Q: What surface of the target, a nucleotidyltransferase, does this nanobody cover?

Target: MKLSKEDIQKIKTVLELSPVDKAYIFGSYARGDADMDSDIDILLELDYSQHIGLAFVKIKNDLEDILKKPVDLLTEKSISKHISSFIKSDKKLIYER

Starting nanobody: QVQLQESGGGLVQAGSSLRLACAATGSSGIILITGWYRQAPGKQRGMVAIIIGRSNIFYADSVKGRFTISRDNAKNTVYLQMNSLKPEDTATYYCHALVLSVSDIGLTEYDYWGQGTQVTVSS

Backbone model:
Amino acid sequence: MKLSKEDIQKIKTVLELSPVDKAYIFGSYARGDADMDSDIDILLELDYSQHIGLAFVKIKNDLEDILKKPVDLLTEKSISKHISSFIKSDKKLIYER
Amino acid sequence: QVQLQESGGGLVQAGSSLRLACAATGSSGIILITGWYRQAPGKQRGMVAIIIGRSNIFYADSVKGRFTISRDNAKNTVYLQMNSLKPEDTATYYCHALVLSVSDIGLTEYDYWGQGTQVTVSS
């Protein structure tokens, strides 16, 4: 299963109010093989020119509330040095400021 | 602060199985990545199996189909089930966690490593 256009629009609505430059989906929802128990995996490029801090937790909570599903929220900066190659081929851009 | 403790290593014959465990203790943060790396003498430390977020699992090609990573959130423990072991799997196995600390002033990433557990596979 994939994210619907409606789900993607819900994500955009949350991210528009947040210090986020870009967002991608990855994992099972990006591949199209998600099931009802799958988390929604989202990778953010944050706008570090602003105070992020607790906004990261607020983004996660707001996404889970509007999507009614668990969300795994990652940052591009934190994963780029460890495993970016594993995600690069699977990720799909869904939001850009 | 997170502390990682590996267990389950040992000396086994080729074709045998082992199960490694990595128990995590200490202060919480958001775990972004957790998993297992290994290092043989004279080699660089390399990824074996990782979990990204809650459920995205990746394996090194050399272990696909033989090794299985899993996690028990209630015990804060990550496991590596190693089946059909080969002499080439001989290494020190390290548990790793990438943890995001979130505060009102920023985000900080911390890499935590266990002390390592030796796995030796004889022919």
């Amino acid at each position: 299963m994939k994210l619907s256009k409606e789900d993607i629009q819900k994500i955009k609505t949350v991210l528009e109010l947040s210090p986020v430059d870009k967002a991608y989906i990855f994992g099972s929802y990006a591949r199209g093989d998600a099931d009802m128990d799958s988390d929604i995996d989202i990778l953010l490029e944050l706008d570090y020119s602003q105070h992020i801090g607790l906004a990261f937790v607020k983004i996660k909570n707001d996404l889970e509330d509007i999507l009614k599903k668990p969300v795994d929220l990652l940052t591009e900066k934190s994963i780029s040095k460890h495993i970016s190659s594993f995600i690069k081929s699977d990720k799909k851009l869904i939001y850009e400021r | 602060q997170v502390q990682l403790q590996e267990s389950g290593g040992g000396l086994v014959q080729a074709g045998s199985s082992l199960r490694l465990a990595c128990a995590a203790t200490g202060s919480s943060g958001i775990i972004l990545i957790t998993g297992w790396y290994r290092q043989a003498p004279g080699k660089q430390r390399g990824m074996v199996a990782i979990i990204i977020g809650r459920s995205n699992i990746f394996y090194a090609d050399s272990v696909k189909g033989r090794f299985t990573i899993s996690r028990d959130n209630a015990k804060n423990t990550v496991y590596l089930q190693m089946n059909s072991l080969k002499p080439e799997d001989t290494a020190t196995y390290y548990c790793h966690a990438l943890v995001l600390s979130v505060s009102d002033i920023g985000l900080t990433e911390y890499d935590y490593w266990g002390q390592g557990t030796q796995v030796t596979v004889s022919s």

A: It covers a largely hydrophobic patch including the target's Phe26, Phe56, Leu74, Ile83 and Phe86, bordered by the acidic Asp39, Asp41 and Asp72. All structures and binding changes here are a computer model's predictions, not observations. Residues are numbered sequentially along each chain, without an antibody numbering scheme.

Q: Each round mutates the current lead, initially this nanobody. What does Leu32 to Gln do in CDR1?

A: Predicted affinity increases, and this becomes the current lead. Leucine only rests against the target's Leu74. Glutamine keeps that contact, reaches Ser78, and hydrogen-bonds to Thr75 and the backbone of Leu73 and Thr75. Its amide probably satisfies polar groups that leucine cannot.

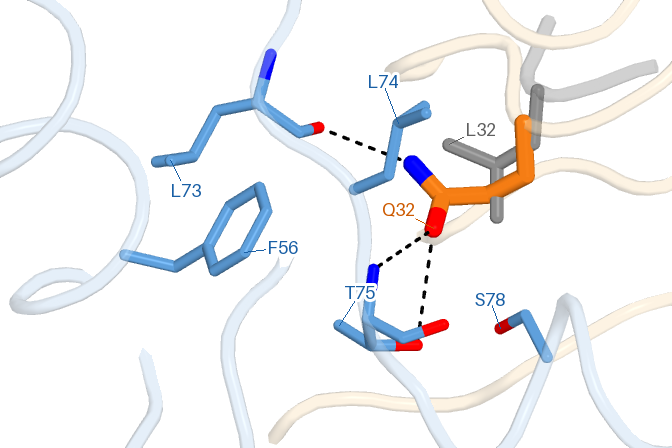
Leu32 to Gln, old side chain gray and new orange, with the target's Leu73, Leu74, Thr75 and Ser78 in blue. Only one of the repeated predictions is pictured each time, with dashes for its possible hydrogen bonds; the text goes by what most predictions agree on, which may be fewer bonds.

Q: And Arg54 to Lys, in CDR2?

A: Predicted affinity is essentially unchanged, so arginine stays. Both side chains form a salt bridge with the target's Asp39, and the backbone hydrogen bond to Asp72 survives. Either positive group seems to serve.

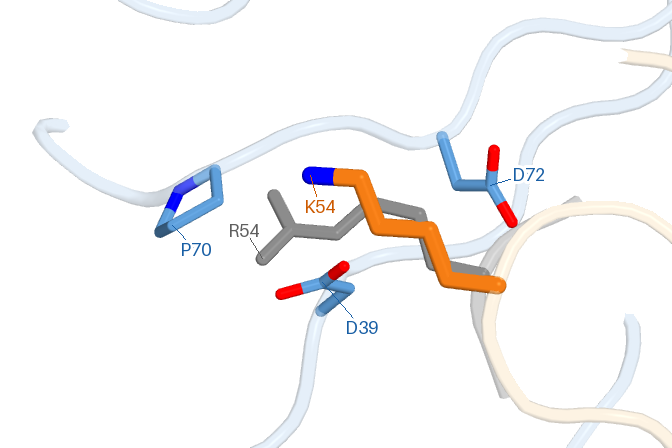
Arg54 to Lys, with the target's Asp39 and Asp72.

Q: What about Ser55 to Gly with Asn56 to Arg, in the same loop?

A: The pair decreases predicted affinity and is dropped. Serine only grazes the target's Asp41 and Asp72, and glycine makes no steady contact. Arginine trades asparagine's hydrogen bond to Asp41 for a salt bridge with Asp90, while approaching the target's positively charged Arg31. This round cannot apportion the blame.

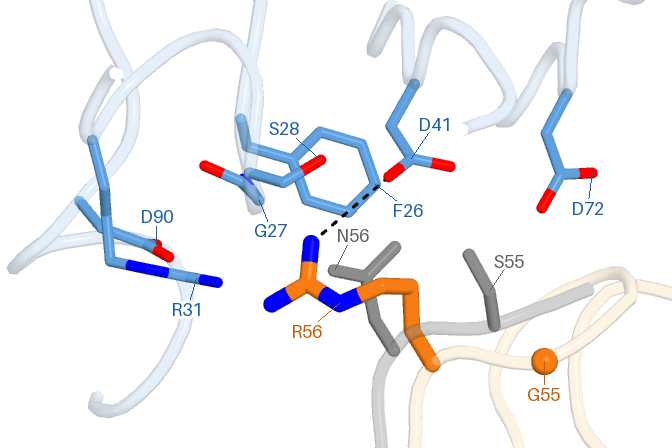
Ser55 to Gly and Asn56 to Arg, with the target's Arg31, Asp41 and Asp90.

Q: And Asn56 to Arg alone?

A: Predicted affinity decreases again, so this mutation is enough to do harm. Arginine still pairs with the target's Asp90, but asparagine's contacts with Phe26 and Asp41 are gone, although the binder's Ser55 now bonds to Asp41. The short, neutral amide apparently fits better, and it stays.

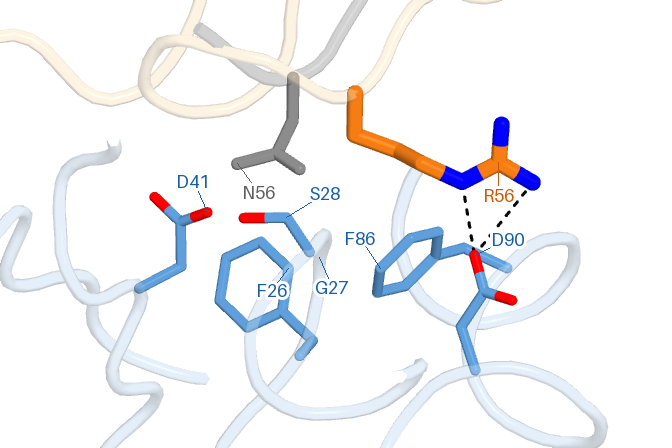
Asn56 to Arg, with the target's Phe26, Asp41 and Asp90.

Q: How does Ser55 to Arg fare?

A: Predicted affinity holds level, and serine remains. Instead of brushing the target's Asp41 and Asp72, arginine hydrogen-bonds to the backbone of Asp37. It forms no salt bridge despite the acidic surroundings, and the binder's Ile52 loses touch with the target's Ile79.

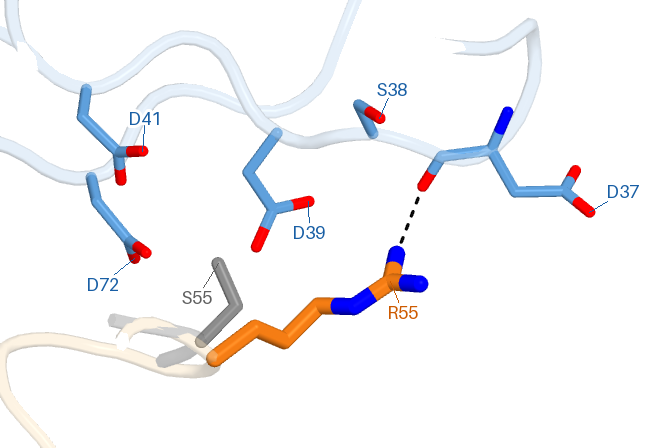
Ser55 to Arg, with the target's Asp37, Asp41 and Asp72.

Q: What happens with Ser103 to Gly, in CDR3?

A: There is no real change in predicted affinity, so the current lead stands. This residue hydrogen-bonds to the target's Leu54 backbone to backbone, which glycine can also do. The serine side chain looks dispensable.

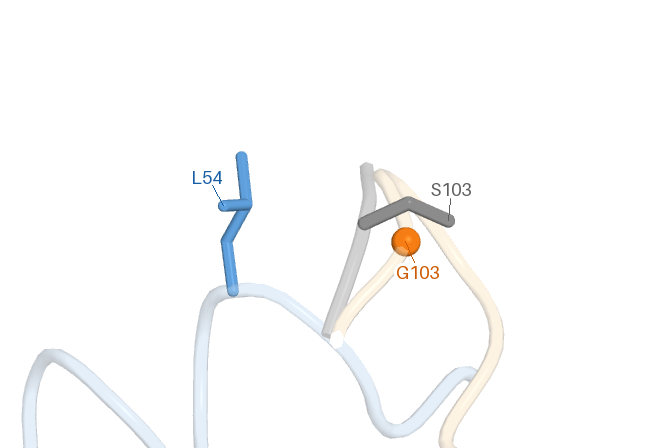
Ser103 to Gly, with the target's Leu54.

Q: And Phe58 to Asp in CDR2, with Gly106 to Arg in CDR3?

A: Predicted affinity decreases sharply, and both are discarded. Aspartate still meets the target's Phe86, but offers a charge where there was an aromatic ring. Arginine, like glycine, hardly reaches the target's Gly53. The binder shifts position, and its Gln32 loses its backbone partners on Leu73 and Thr75. The aspartate is a plausible cause, though not an isolated one.

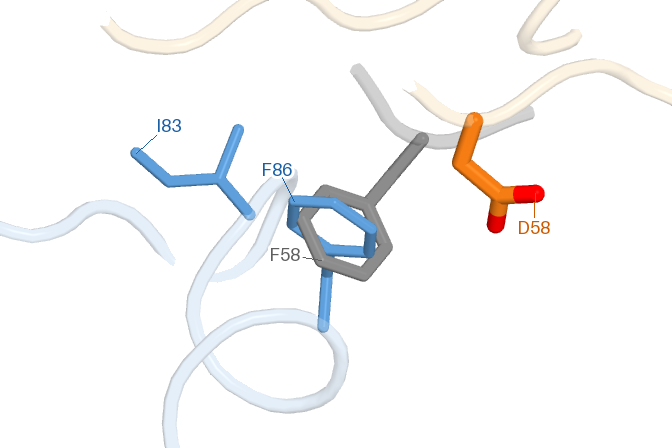
Phe58 to Asp, with the target's Ile83 and Phe86.

Q: What about Gln32 to Ile with Gly106 to Tyr?

A: Together they decrease predicted affinity and are left behind. Isoleucine keeps the contact with the target's Leu74 but cannot make glutamine's hydrogen bonds. Tyrosine only skims the target's Gly53, as glycine does, so position 32 is the likelier source of the loss.

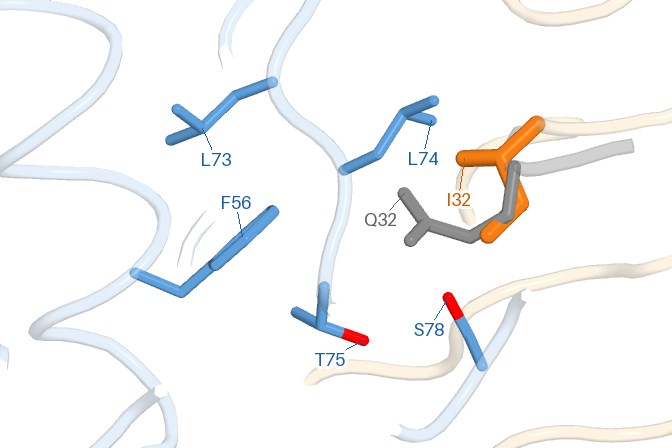
Gln32 to Ile, with the target's Leu73, Leu74 and Thr75.

Q: What does Phe58 to Trp do?

A: It brings a large decrease in predicted affinity, so phenylalanine stays. Tryptophan touches the target's Ile87 as well as Phe86, yet the binder's Gln32 loses contacts with Thr75 and Ser78, and its Ile33 leaves His82. The bigger ring may disturb how the binder sits, though the contacts do not fully explain so steep a drop.

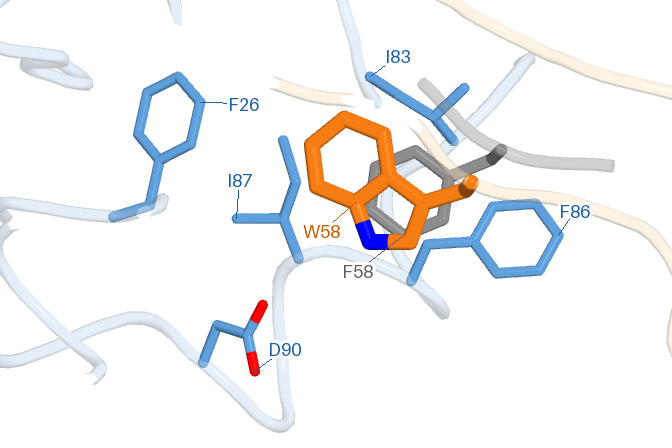
Phe58 to Trp, with the target's Phe86 and Ile87.

Q: And Gln32 to Leu with Gly106 to Tyr?

A: Predicted affinity decreases, and neither is kept. Leucine retains only the target's Leu74, while tyrosine again just grazes the target's Gly53. This reverses the first round's mutation, and the result fits a preference for hydrogen bonding at position 32.

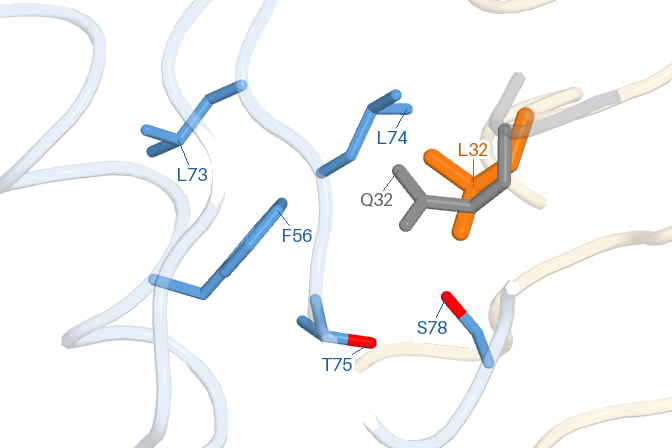
Gln32 to Leu, with the target's Leu73, Leu74 and Thr75.

Q: How about Ile105 to Tyr with Gly106 to Tyr, both in CDR3?

A: Predicted affinity increases, and both join the current lead. Isoleucine has no steady partner, whereas Tyr105 lies against the target's His51, a reasonable neighbour for an aromatic ring. Tyr106 remains at the fringe of the target's Gly53. The new contact may explain the gain, but neither mutation appears alone, so the credit belongs to the pair.

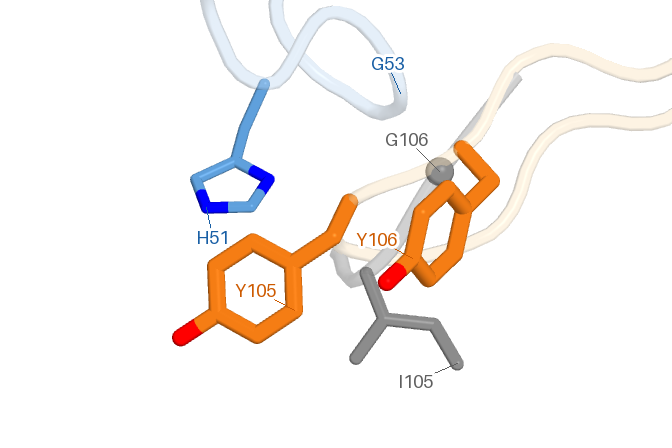
Ile105 to Tyr and Gly106 to Tyr, with the target's His51 and Gly53.

Q: What about the binder's Gly53 to Leu, in CDR2?

A: This increases predicted affinity and is carried forward. Glycine scarcely meets the target's Asp72 and Leu74, while leucine nestles among Phe26, Asp41, Asp72, Leu73 and Leu74. It probably fills an empty space, which appears to outweigh losing the hydrogen bond between the binder's Arg54 backbone and Asp72.

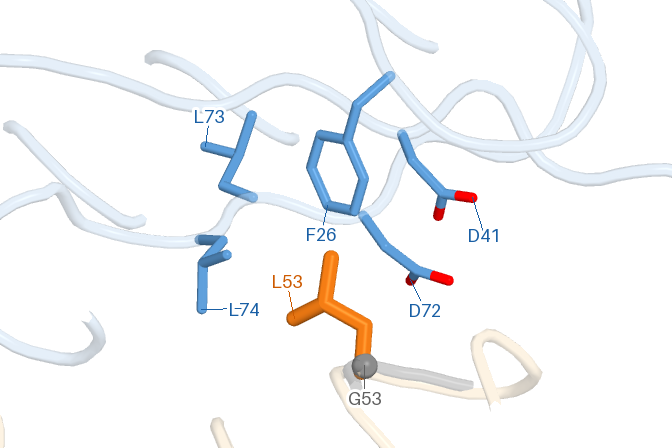
Gly53 to Leu, with the target's Phe26, Asp41, Asp72, Leu73 and Leu74.

Q: And the binder's neighbouring Ile52 to Val?

A: Predicted affinity stays about the same, and isoleucine is retained. The shorter valine still meets the target's Phe26 and Leu74 but no longer reaches Ile87, a contact that seems to matter little.

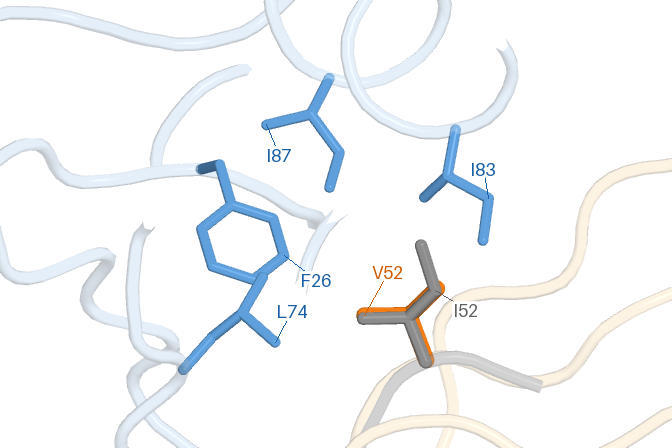
Ile52 to Val, with the target's Phe26, Leu74 and Ile87.

Q: What follows from Tyr105 to Pro?

A: A decrease in predicted affinity, so tyrosine stays. Proline still touches the target's His51 and adds a backbone hydrogen bond with the target's Ile52. However, the binder's Ser103 loses its backbone bond to Leu54, and its Leu98 leaves Ser78. Proline's rigid ring may reshape CDR3, so touching His51 is apparently not enough.

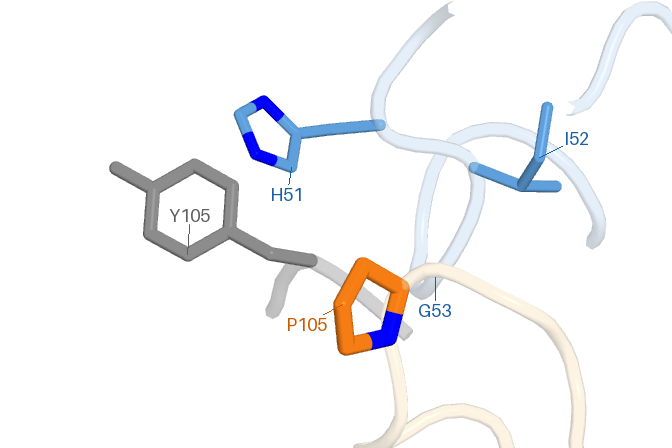
Tyr105 to Pro, with the target's His51, Ile52 and Gly53.

Q: And Ser101 to Arg, also in CDR3?

A: Predicted affinity barely moves, and the mutation is not adopted. Neither side chain makes steady contact with the target, so the added charge has no partner.

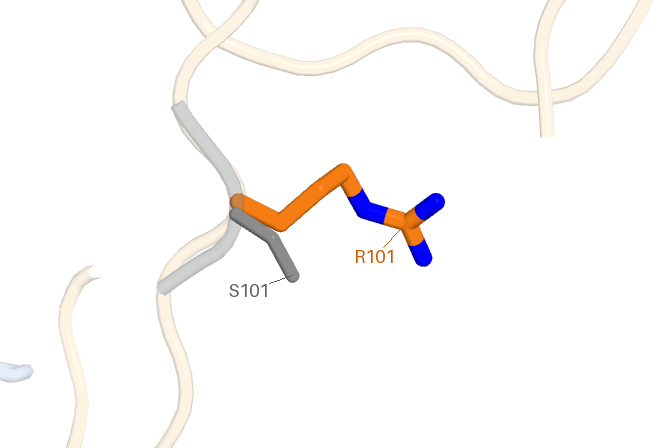
Ser101 to Arg, with no target residue close enough to draw.

Q: How does Val102 to Tyr fare?

A: It leaves predicted affinity much as it is, and valine remains. Both residues lie against the target's Gly53, Leu54 and Val57. There seems to be room for the ring, but it finds no new partner.

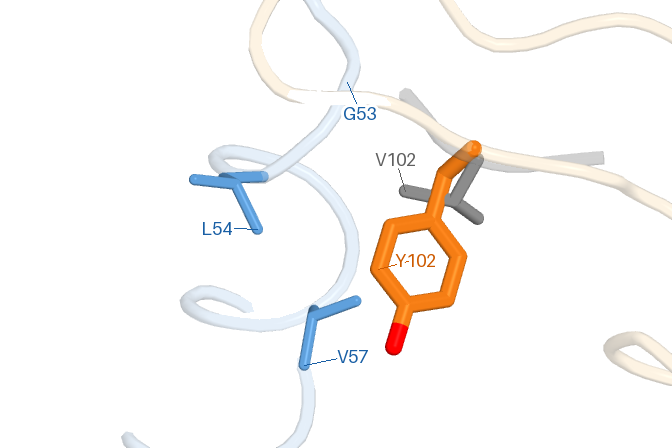
Val102 to Tyr, with the target's Gly53, Leu54 and Val57.

Q: What about Gln32 to Glu with Tyr106 to Thr?

A: Predicted affinity decreases, so the current lead stands. Glutamate keeps hydrogen bonds to the target's Ser78 and the Thr75 backbone but loses the one to the Leu73 backbone. That may be because glutamine's amide can donate hydrogen bonds, while a carboxylate only accepts them. Threonine, like tyrosine, hardly meets the target's Gly53, though it could share the blame.

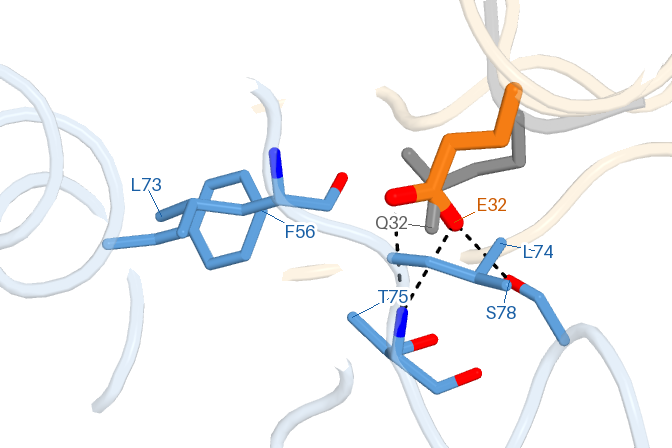
Gln32 to Glu, with the target's Leu73, Thr75 and Ser78.

Q: And Asp111 to Thr, in CDR3?

A: Predicted affinity shows no clear change, and aspartate stays. Threonine gives up both a salt bridge with the target's Lys81 and a hydrogen bond to His82. Water may compete for these partners, but the contacts alone do not explain why the loss costs so little.

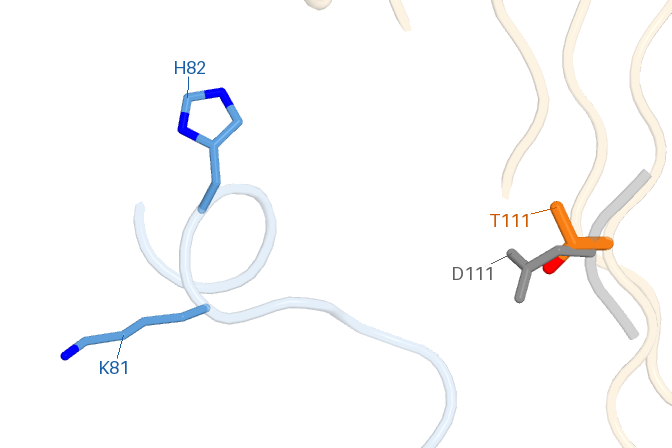
Asp111 to Thr, with the target's Lys81 and His82.

Q: Which design comes out best overall?

A: The one carrying Leu32 to Gln, Gly53 to Leu, Ile105 to Tyr and Gly106 to Tyr. Its predicted affinity increases greatly over the start, and its interface is modelled with confidence.

Final nanobody: QVQLQESGGGLVQAGSSLRLACAATGSSGIIQITGWYRQAPGKQRGMVAIIILRSNIFYADSVKGRFTISRDNAKNTVYLQMNSLKPEDTATYYCHALVLSVSDYYLTEYDYWGQGTQVTVSS

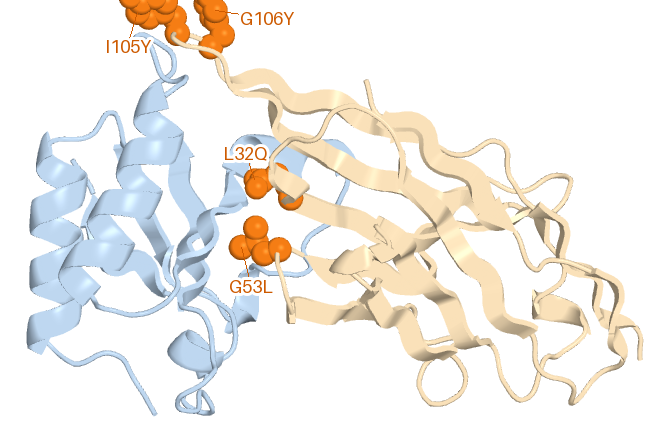
The whole final complex, target pale blue and binder pale orange, with side chains that differ from the start as orange spheres.

Q: What does this target want from a binder?

A: The predictions favor hydrophobic side chains of fitting size, with well-placed amides among them. That means leucine at binder position 53 beside the target's Phe26 and Leu74, isoleucine or valine at 52, and phenylalanine at 58 against Phe86. Glutamine suits 32, where it bonds to the target's Leu73 and Thr75 backbone, and asparagine suits 56, beside Asp41. Either arginine or lysine at 54 can pair with Asp39.

In CDR3, they favor the tyrosine pair at 105 and 106, with Tyr105 against the target's His51, and a loop shape that preserves the backbone bond from 103 to Leu54. Positions 101, 102, 103 and 111 tolerate the mutations tried, as does 55 with arginine.

The predictions argue against arginine at 56, tryptophan at 58 and proline at 105. Leucine at 32 is also less favored, as probably are isoleucine or glutamate there and aspartate at 58, although those three appear only alongside another mutation.